Mutating an antibody Fv against a DUF2188 domain-containing protein

The target sequence, from Sinimarinibacterium sp. CAU 1509: MRVTTGFMLYVEGKPTKVSPTLKEAKEQAAAYLPAGVPLKIESHVAPAPSQAWNYDHTLQQWVEQR

The starting Fv: VH: EVQLVESGGGLVQPGGSLRLSCAASGFTFSDYDMHWVRQATGKGLEWVSGIDGGGITKYPDSVKGRFTISRENAKNSLYLQMNSLRAGDTAVYYCARDGSPSGSPYIGMDVWGQGTTVTVSS VL: DIQMTQSPSTLSASVGDRVTITCRASQSIYSELAWYQQKPGKAPKLLIYKASTLQSGVPSRFSGSGSGTEFTLTISSLQPDDFATYYCKQDFSFYTFGQGTKVEIK

The two are predicted to dock like this:
Amino acid sequence: MRVTTGFMLYVEGKPTKVSPTLKEAKEQAAAYLPAGVPLKIESHVAPAPSQAWNYDHTLQQWVEQR
Amino acid sequence: EVQLVESGGGLVQPGGSLRLSCAASGFTFSDYDMHWVRQATGKGLEWVSGIDGGGITKYPDSVKGRFTISRENAKNSLYLQMNSLRAGDTAVYYCARDGSPSGSPYIGMDVWGQGTTVTVSS
Amino acid sequence: DIQMTQSPSTLSASVGDRVTITCRASQSIYSELAWYQQKPGKAPKLLIYKASTLQSGVPSRFSGSGSGTEFTLTISSLQPDDFATYYCKQDFSFYTFGQGTKVEIK
């Protein structure tokens, strides 16, 4: 089985779109920045996600979750 | 030029299985998300499955566990494996392309096939 | 799951009328809404995406508005070609269609 890699954007905890790159996932998230809501991106490599990032609205930056 | 052609519909008994195919042409298939959408006679549209270019799948609760979407990018082909079929699955099944290639603004399901009919009856 | 409710279910109007169809979401879907037109025996046709952006080749008498939970499709001057059923679809999280609005021309 091929390992599939993608980046799922979560807006207020809801899954929305999968992007092929982290950069594209951040671009998708830009539409939601004015709302100030929780934003998370998870990388998805079968069988399990390997990394996640949360948007910090105060810092105006994506911060890797660890 | 852009075309989607469904096949594999037919008559099947409750509890049976059926596999639908969708042949795509006129565009770079692997760049697009693909969907199956169904419509019972005289009823509204219901999304039943989606798959992105990298193979990540999505399902509504009504078909989860019974339907499996898949794709073969090298063959420009989309599939829907339907198991444990019920009378309520009787519908025309459309193949649809999500019209937002990687790096583009989202557009929606902009290209649809003609549909293939599935009838689940004793 | 996000529920989409259209009103009215059926609408009768005359050529030249302004027609408005409403779609309500059970939670905010921001502007992640599309409108489709379907004629009998045919596949749906995309009219509007991102709530208000007109798809290429769609007549300018069609327009969409709204954000959050309430959205409208407007046909400014109904034409005979506009007899059809119209569906909204949210594409914020997964995909849900409204139940449809049939527009009948007198």

The site spans the target's strand residues Lys14 to Val18, nearby Thr4, Val11, Glu12 and Pro20, and the helical residues Glu24 and Tyr32. VL sits over Val11, Lys14 and Tyr32, while VH covers the side around Val18. Antibody residues are marked VH or VL and numbered sequentially along each chain; unmarked residues belong to the target.

All structures and binding changes here are computed predictions, not experimental observations. Each step mutates the best design so far and is compared with it.

1. Problem: Should VH p.Ile56Ala with VL p.Tyr30Trp/p.Ser93Val go into affinity maturation? Solution: No; predicted binding falls sharply. Originally, VH Ile56 in CDR-H2 rests against Thr4. VL Tyr30 in CDR-L1 lies against Val11 and Tyr32 and hydrogen-bonds to Glu12, while VL Ser93 in CDR-L3 contacts Lys14 and bonds to the Pro15 backbone. The variant cannot be placed reliably on the target, and the blame cannot be divided among three mutations.

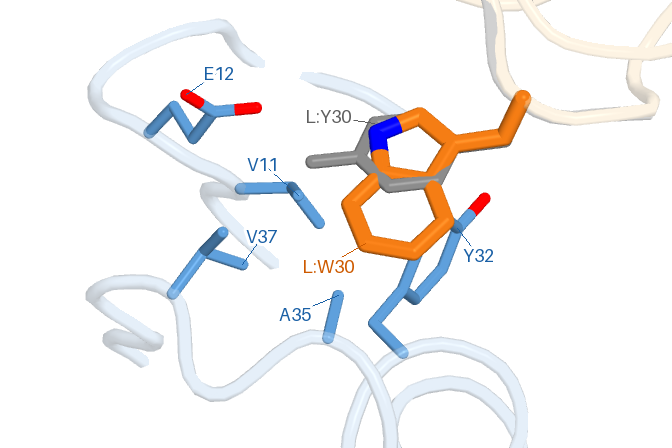
VL p.Tyr30Trp overlaid on the earlier pose near Val11, Glu12 and Tyr32, with the old side chain gray, the new one orange and target residues blue. These views use one predicted model apiece and draw its polar contacts as dashes; the text counts only contacts that most of the models share.

2. Problem: Consider VL p.Tyr30Ala. Does it raise, lower or preserve binding? Solution: It lowers predicted binding greatly. Again no dependable pose emerges, this time from a single change. A methyl group presumably cannot replace the ring's coverage of Val11 and Tyr32, and it offers Glu12 no hydrogen bond.

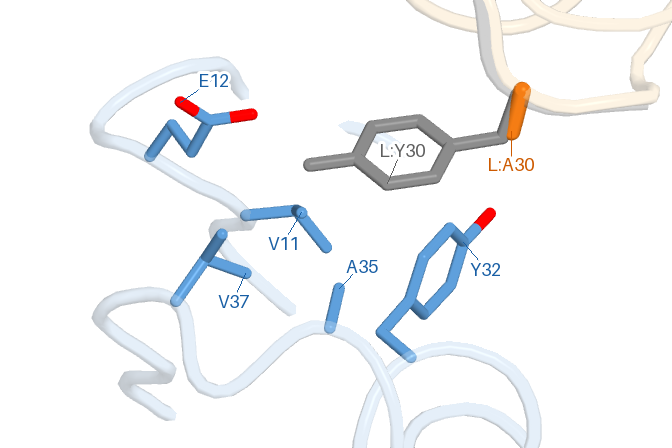
VL p.Tyr30Ala overlaid on the earlier pose, beside Val11, Glu12 and Tyr32.

3. Problem: Predict the direction in which VH p.Gly103Leu with VL p.Phe92Ser shifts affinity. Solution: Steeply downward, in the prediction. VH Gly103 in CDR-H3 has a backbone hydrogen bond to Glu24, and VL Phe92 in CDR-L3 nestles among Val11, Lys14, Thr16 and Tyr32. The variant's placement is uncertain. Losing so central a ring is a plausible cause, although the leucine may contribute.

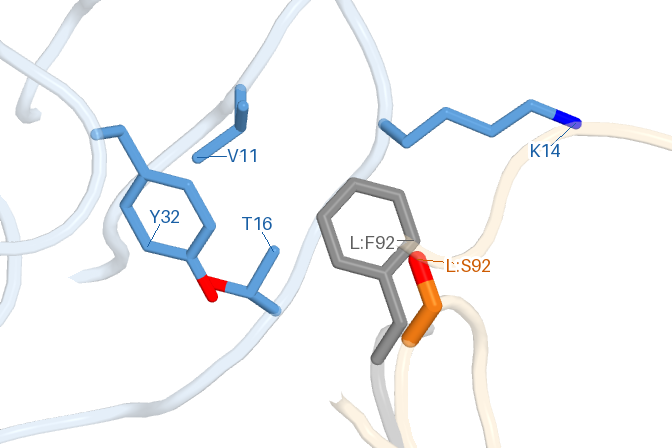
VL p.Phe92Ser overlaid on the earlier pose, among Val11, Lys14, Thr16 and Tyr32.

4. Problem: What is VL p.Phe92Tyr likely to do to binding? Solution: It is predicted to diminish it severely. One added hydroxyl leaves the model without a trustworthy pose. The space between Val11, Thr16 and Tyr32 seems to suit a plain nonpolar ring, perhaps lacking room or a partner for a polar tip.

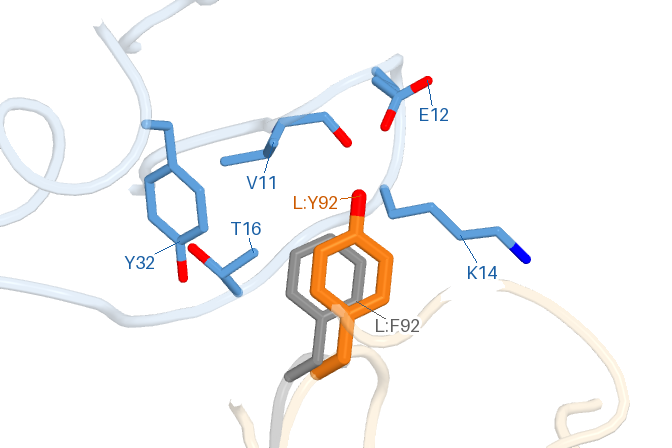
VL p.Phe92Tyr overlaid on the earlier pose, near Val11, Thr16 and Tyr32.

5. Problem: What happens to binding with VH p.Tyr106Gln and VL p.Phe94Trp? Solution: Predicted binding goes up, and both mutations are carried forward. In CDR-L3, tryptophan keeps phenylalanine's contact with Pro15 and also reaches Met8. In CDR-H3, glutamine only grazes Lys17, where tyrosine lay against it. Elsewhere, VH Ile56 gains Gly6 and VL Glu32 loses its hydrogen bond to Tyr32. The larger ring's extra nonpolar contact is an attractive explanation, but it is not tested alone.

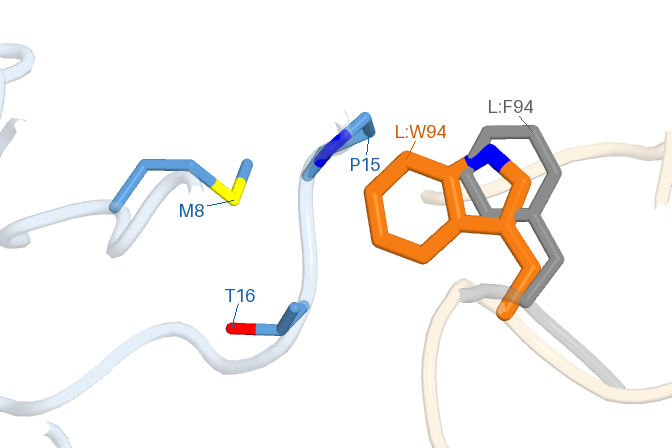
VL p.Phe94Trp with Met8, Pro15 and Thr16.

6. Problem: Is VH p.Asp33Tyr/p.Asp52Tyr/p.Pro105Glu likely to strengthen binding? Solution: No, it is predicted to be neutral and is not kept. VH Asp33 in CDR-H1 merely brushes Lys17, whereas tyrosine there contacts Val18 and bonds to its backbone. VH 52 in CDR-H2 touches Val18 either way, and VH 105 in CDR-H3 stays at the fringe of Gln28. The pose shifts, with VH Ile56 gaining Met8 and VL Tyr30 losing Val11, so gains and losses may cancel.

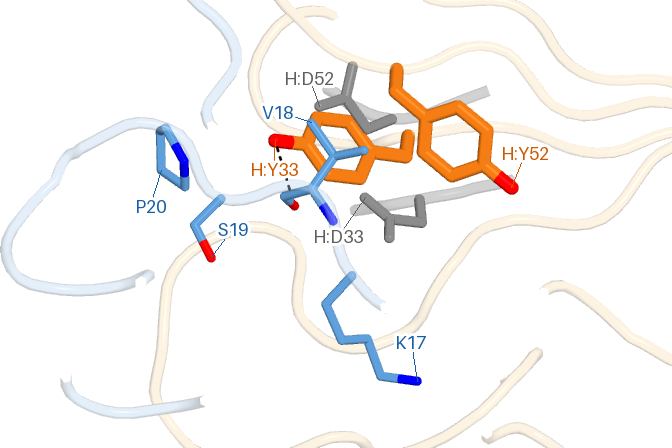
VH p.Asp33Tyr/p.Asp52Tyr near Lys17, Val18 and Pro20.

7. Problem: Should VH p.Asp52Thr/p.Gln106Tyr with VL p.Glu32Asp go into affinity maturation? Solution: Yes; predicted binding improves, making this the best design so far. VH Thr52 meets Val18 without aspartate's charge, and the restored VH Tyr106 lies against Lys17 again. In CDR-L1, the shorter VL Asp32 hydrogen-bonds to Tyr32, which glutamate was only skimming. Hydrogen bonds also form from VH Ser102 and the VH Gly103 backbone to Glu24, and from the VL Asp91 backbone to Lys17. All three mutations make chemical sense, and none can claim the gain alone.

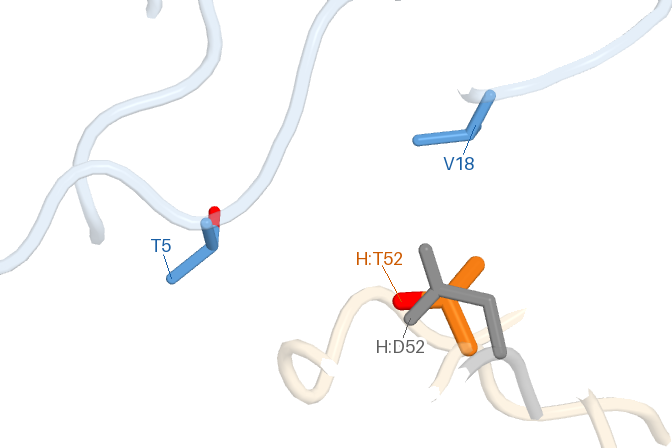
VH p.Asp52Thr beside Thr5 and Val18.

8. Problem: Consider VH p.Thr52Val. Does it raise, lower or preserve binding? Solution: It preserves predicted binding, so threonine stays. These similarly shaped side chains both contact Val18, suggesting that the threonine hydroxyl contributes little.

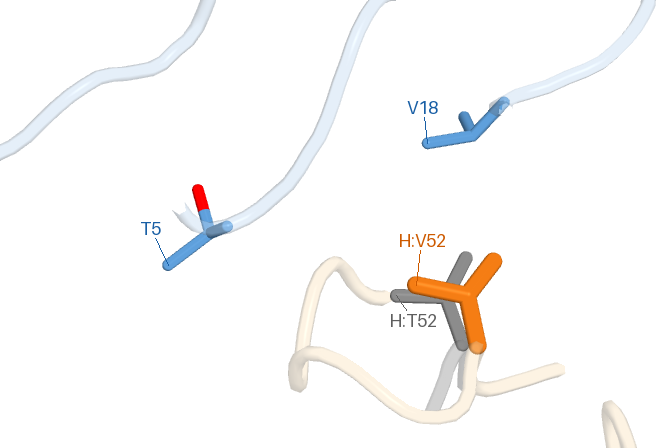
VH p.Thr52Val beside Thr5 and Val18.

9. Problem: Predict how VH p.Ile56Leu/p.Gly103Arg with VL p.Asp32Gly shifts affinity. Solution: Downward; computed affinity drops. Leucine at VH 56 keeps Val18 and His44 but trades Thr5 and Gly6 for Met8. VH Arg103 and VL Gly32 find no lasting partners, giving up the bonds to Glu24 and Tyr32. The bonds from VH Ser102 to Glu24 and VL Asp91 to Lys17 also go. This thinner polar network may explain the decline.

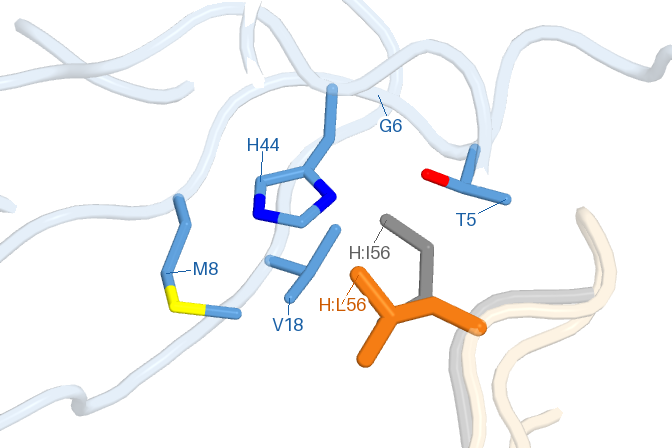
VH p.Ile56Leu among Thr5, Gly6, Met8, Val18 and His44.

10. Problem: What is VL p.Tyr30Phe likely to do to binding? Solution: Little or nothing is predicted, and tyrosine remains. Phenylalanine gives up the Glu12 hydrogen bond but still covers Val11 and Tyr32, and adds Val37. Set beside alanine in step 2, this suggests that the ring matters more than its hydroxyl.

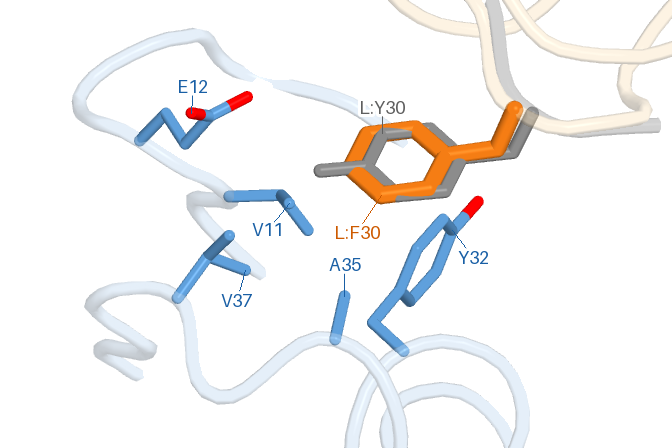
VL p.Tyr30Phe with Val11, Glu12, Tyr32 and Val37.

11. Problem: What happens to binding in the VL p.Ser93Arg variant? Solution: Predicted binding goes far down. No convincing pose is found. Serine fits against Lys14 and bonds to the Pro15 backbone; arginine is probably too long to reproduce that geometry, and it brings positive charge near the lysine.

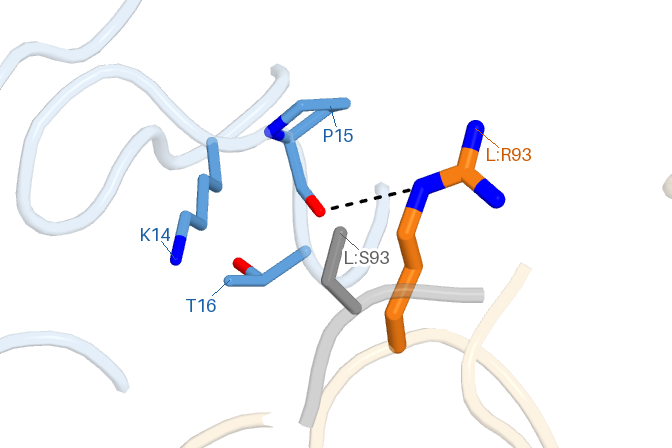
VL p.Ser93Arg near Lys14, Pro15 and Thr16.

12. Problem: Is VH p.Lys58Ile likely to strengthen binding? Solution: No, the prediction is neutral, and lysine stays. This CDR-H2 residue has only glancing contact with Thr16 and Val18, and isoleucine makes no consistent contact. The position seems too peripheral for the swap to matter.

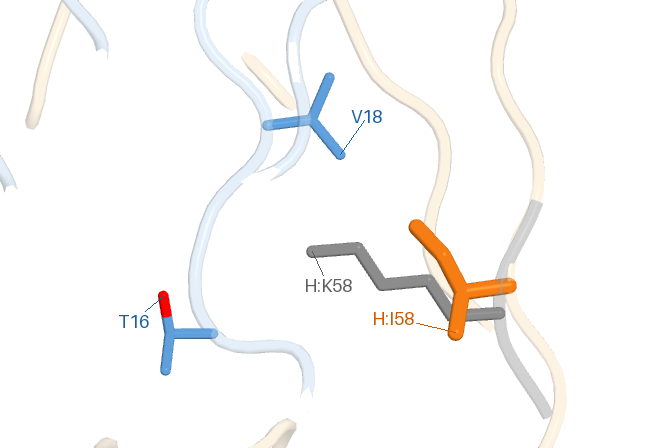
VH p.Lys58Ile near Thr16 and Val18.

13. Problem: Should VH p.Gly55Gln go into affinity maturation? Solution: Yes; it boosts predicted binding and joins the best design so far. Glycine at this CDR-H2 position has no stable contact, and glutamine only brushes Val3 and Thr4. However, neighboring VH Gly54 gains a backbone-to-backbone hydrogen bond with Thr5. The benefit may therefore be indirect, with glutamine favoring a loop shape that pairs with the target's main chain.

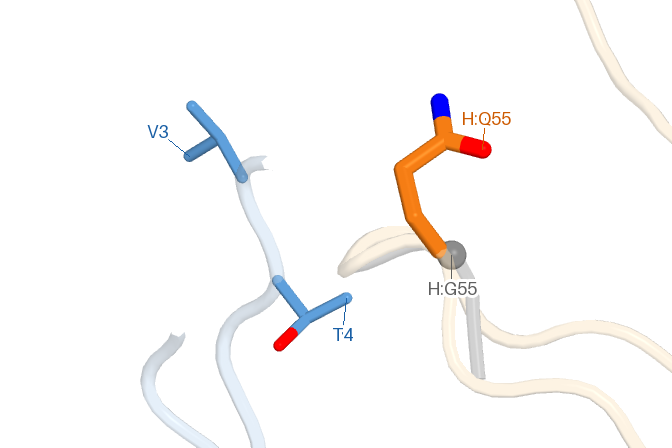
VH p.Gly55Gln beside Val3 and Thr4.

14. Problem: Consider VH p.Gly103Lys/p.Ser104Lys. Does it raise, lower or preserve binding? Solution: It preserves predicted binding and is not adopted. VH 103 loses its faint contact with Pro20 and Glu24, while VH 104 exchanges a light touch on Gln28 for a salt bridge with Glu27. VH Pro101 gains contact with Val18, VH Ser102 with Glu24, and VL Gln27 bonds to Lys14. These additions bring no clear gain, perhaps partly because exposed charges are already well satisfied by water.

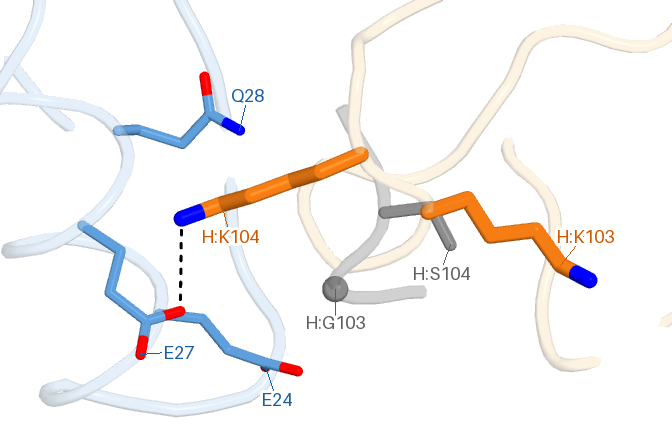
VH p.Gly103Lys/p.Ser104Lys near Glu24, Glu27 and Gln28.

15. Problem: Predict how VH p.Ile56Thr/p.Pro105Leu with VL p.Ser93Glu shifts affinity. Solution: Downward; a large drop is expected. VH Ile56 fits against Gly6, Val18 and His44, whereas threonine just skims Thr5 and Val18. VH 105 remains marginal at Gln28. VL Glu93 forms a salt bridge with Lys14 but loses the Pro15 backbone bond, and VH Gly54 loses its bond to Thr5. The new charge pair apparently cannot offset these combined losses.

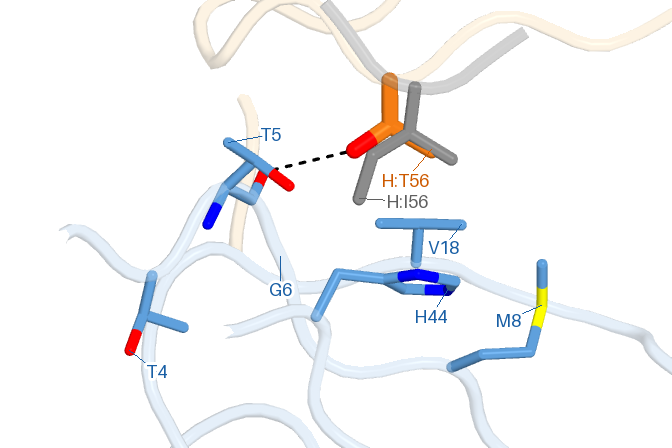
VH p.Ile56Thr among Thr5, Gly6, Val18 and His44.

16. Problem: What is VH p.Pro105Thr with VL p.Tyr30Gly/p.Phe92His likely to do to binding? Solution: It is predicted to diminish it greatly. The complex cannot be modelled with confidence. VH Pro105 hardly meets Gln28, but VL Tyr30 covers Val11, Tyr32 and Ala35, and VL Phe92 covers Val11, Thr16 and Tyr32. Removing one ring and making the other polar is the likelier cause, given steps 2 and 4.

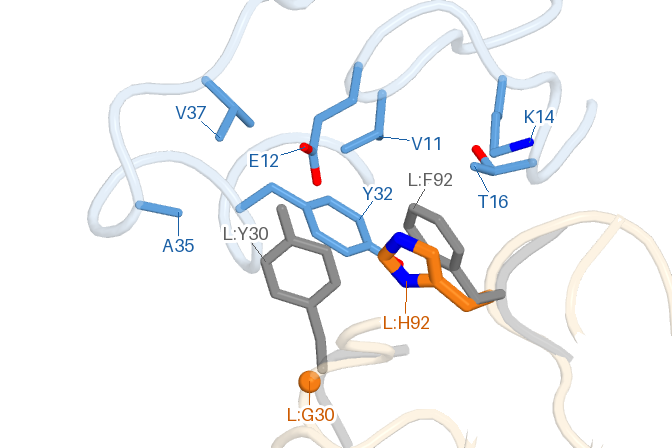
VL p.Tyr30Gly/p.Phe92His overlaid on the earlier pose, around Val11, Thr16, Tyr32 and Ala35.

17. Problem: What happens to binding in the VL p.Ser93Leu variant? Solution: Predicted binding falls steeply. Leucine still contacts Lys14, but its side chain cannot bond to the Pro15 backbone. VL Gln27 loses contact with Lys14, although VL Asp32 gains a salt bridge with Lys17. Together with the valine, arginine and glutamate variants, this points to a need for serine's small size and hydroxyl.

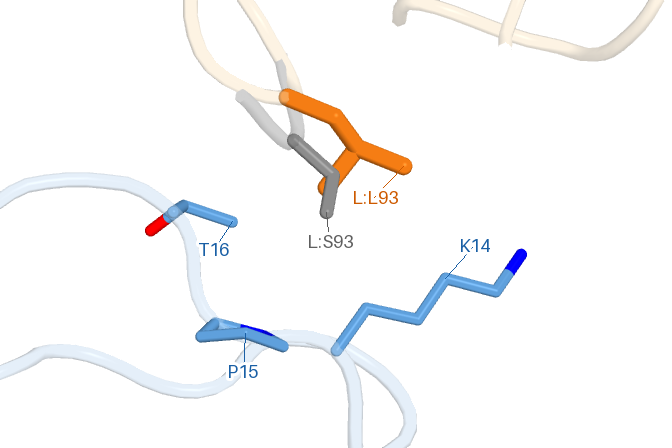
VL p.Ser93Leu beside Lys14, Pro15 and Thr16.

18. Problem: Is VH p.Gly54Ser with VL p.Asp32Glu likely to strengthen binding? Solution: No, it is predicted to weaken it greatly. VH Ser54 contacts Thr5 and bonds to its backbone, replacing glycine's main-chain pairing. VL Glu32 loses aspartate's bond to Tyr32 and scarcely touches it. Serine may distort the loop, or glutamate may be too long for that bond; this pair does not separate the two.

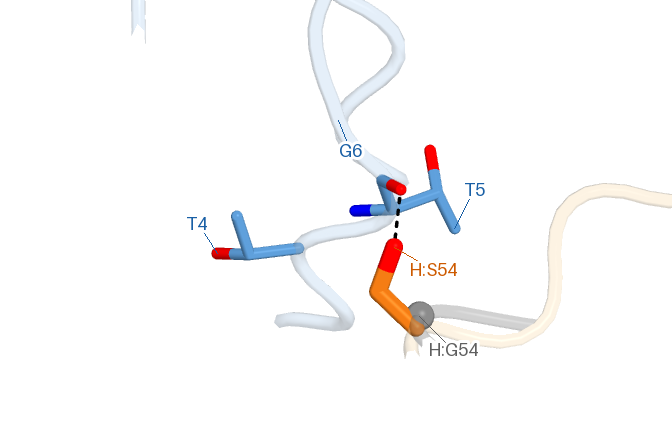
VH p.Gly54Ser near Thr4, Thr5 and Gly6.

The best design overall comes from step 13 and carries VH p.Asp52Thr/p.Gly55Gln and VL p.Glu32Asp/p.Phe94Trp. Its modelled interface is confident, and its predicted binding is far better than that of the starting Fv.

Its sequence: VH: EVQLVESGGGLVQPGGSLRLSCAASGFTFSDYDMHWVRQATGKGLEWVSGITGGQITKYPDSVKGRFTISRENAKNSLYLQMNSLRAGDTAVYYCARDGSPSGSPYIGMDVWGQGTTVTVSS VL: DIQMTQSPSTLSASVGDRVTITCRASQSIYSDLAWYQQKPGKAPKLLIYKASTLQSGVPSRFSGSGSGTEFTLTISSLQPDDFATYYCKQDFSWYTFGQGTKVEIK

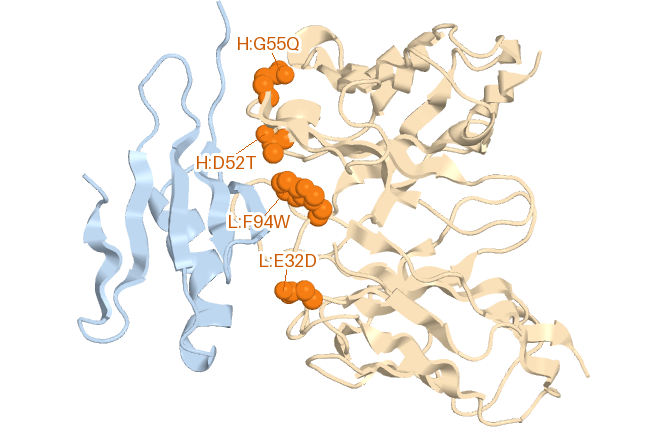
The whole final complex, with the target pale blue, the binder pale orange and side chains that differ from the start as orange spheres.

What does this target want from a binder? In VL, the predictions favor two rings over Val11 and Tyr32, tyrosine or phenylalanine at 30 and phenylalanine at 92, along with serine at 93 to bond to the Pro15 backbone. Tryptophan at VL 94, spanning Met8 and Pro15, and aspartate at VL 32, bonding to Tyr32, also belong to the favored design, though neither is tested alone.

In VH, they favor glutamine at 55, which accompanies the backbone pairing of VH Gly54 with Thr5. Threonine or valine serves at VH 52 against Val18. With less direct evidence, they support isoleucine at VH 56 against Gly6, Val18 and His44, and tyrosine at VH 106 against Lys17.

The predictions argue against stripping the ring from VL 30, adding polarity at VL 92 or enlarging VL 93. They show no clear reward for the changes tried at VH 58 and VH 103 to 105, and none for new salt bridges that come at the cost of close fit and backbone hydrogen bonds.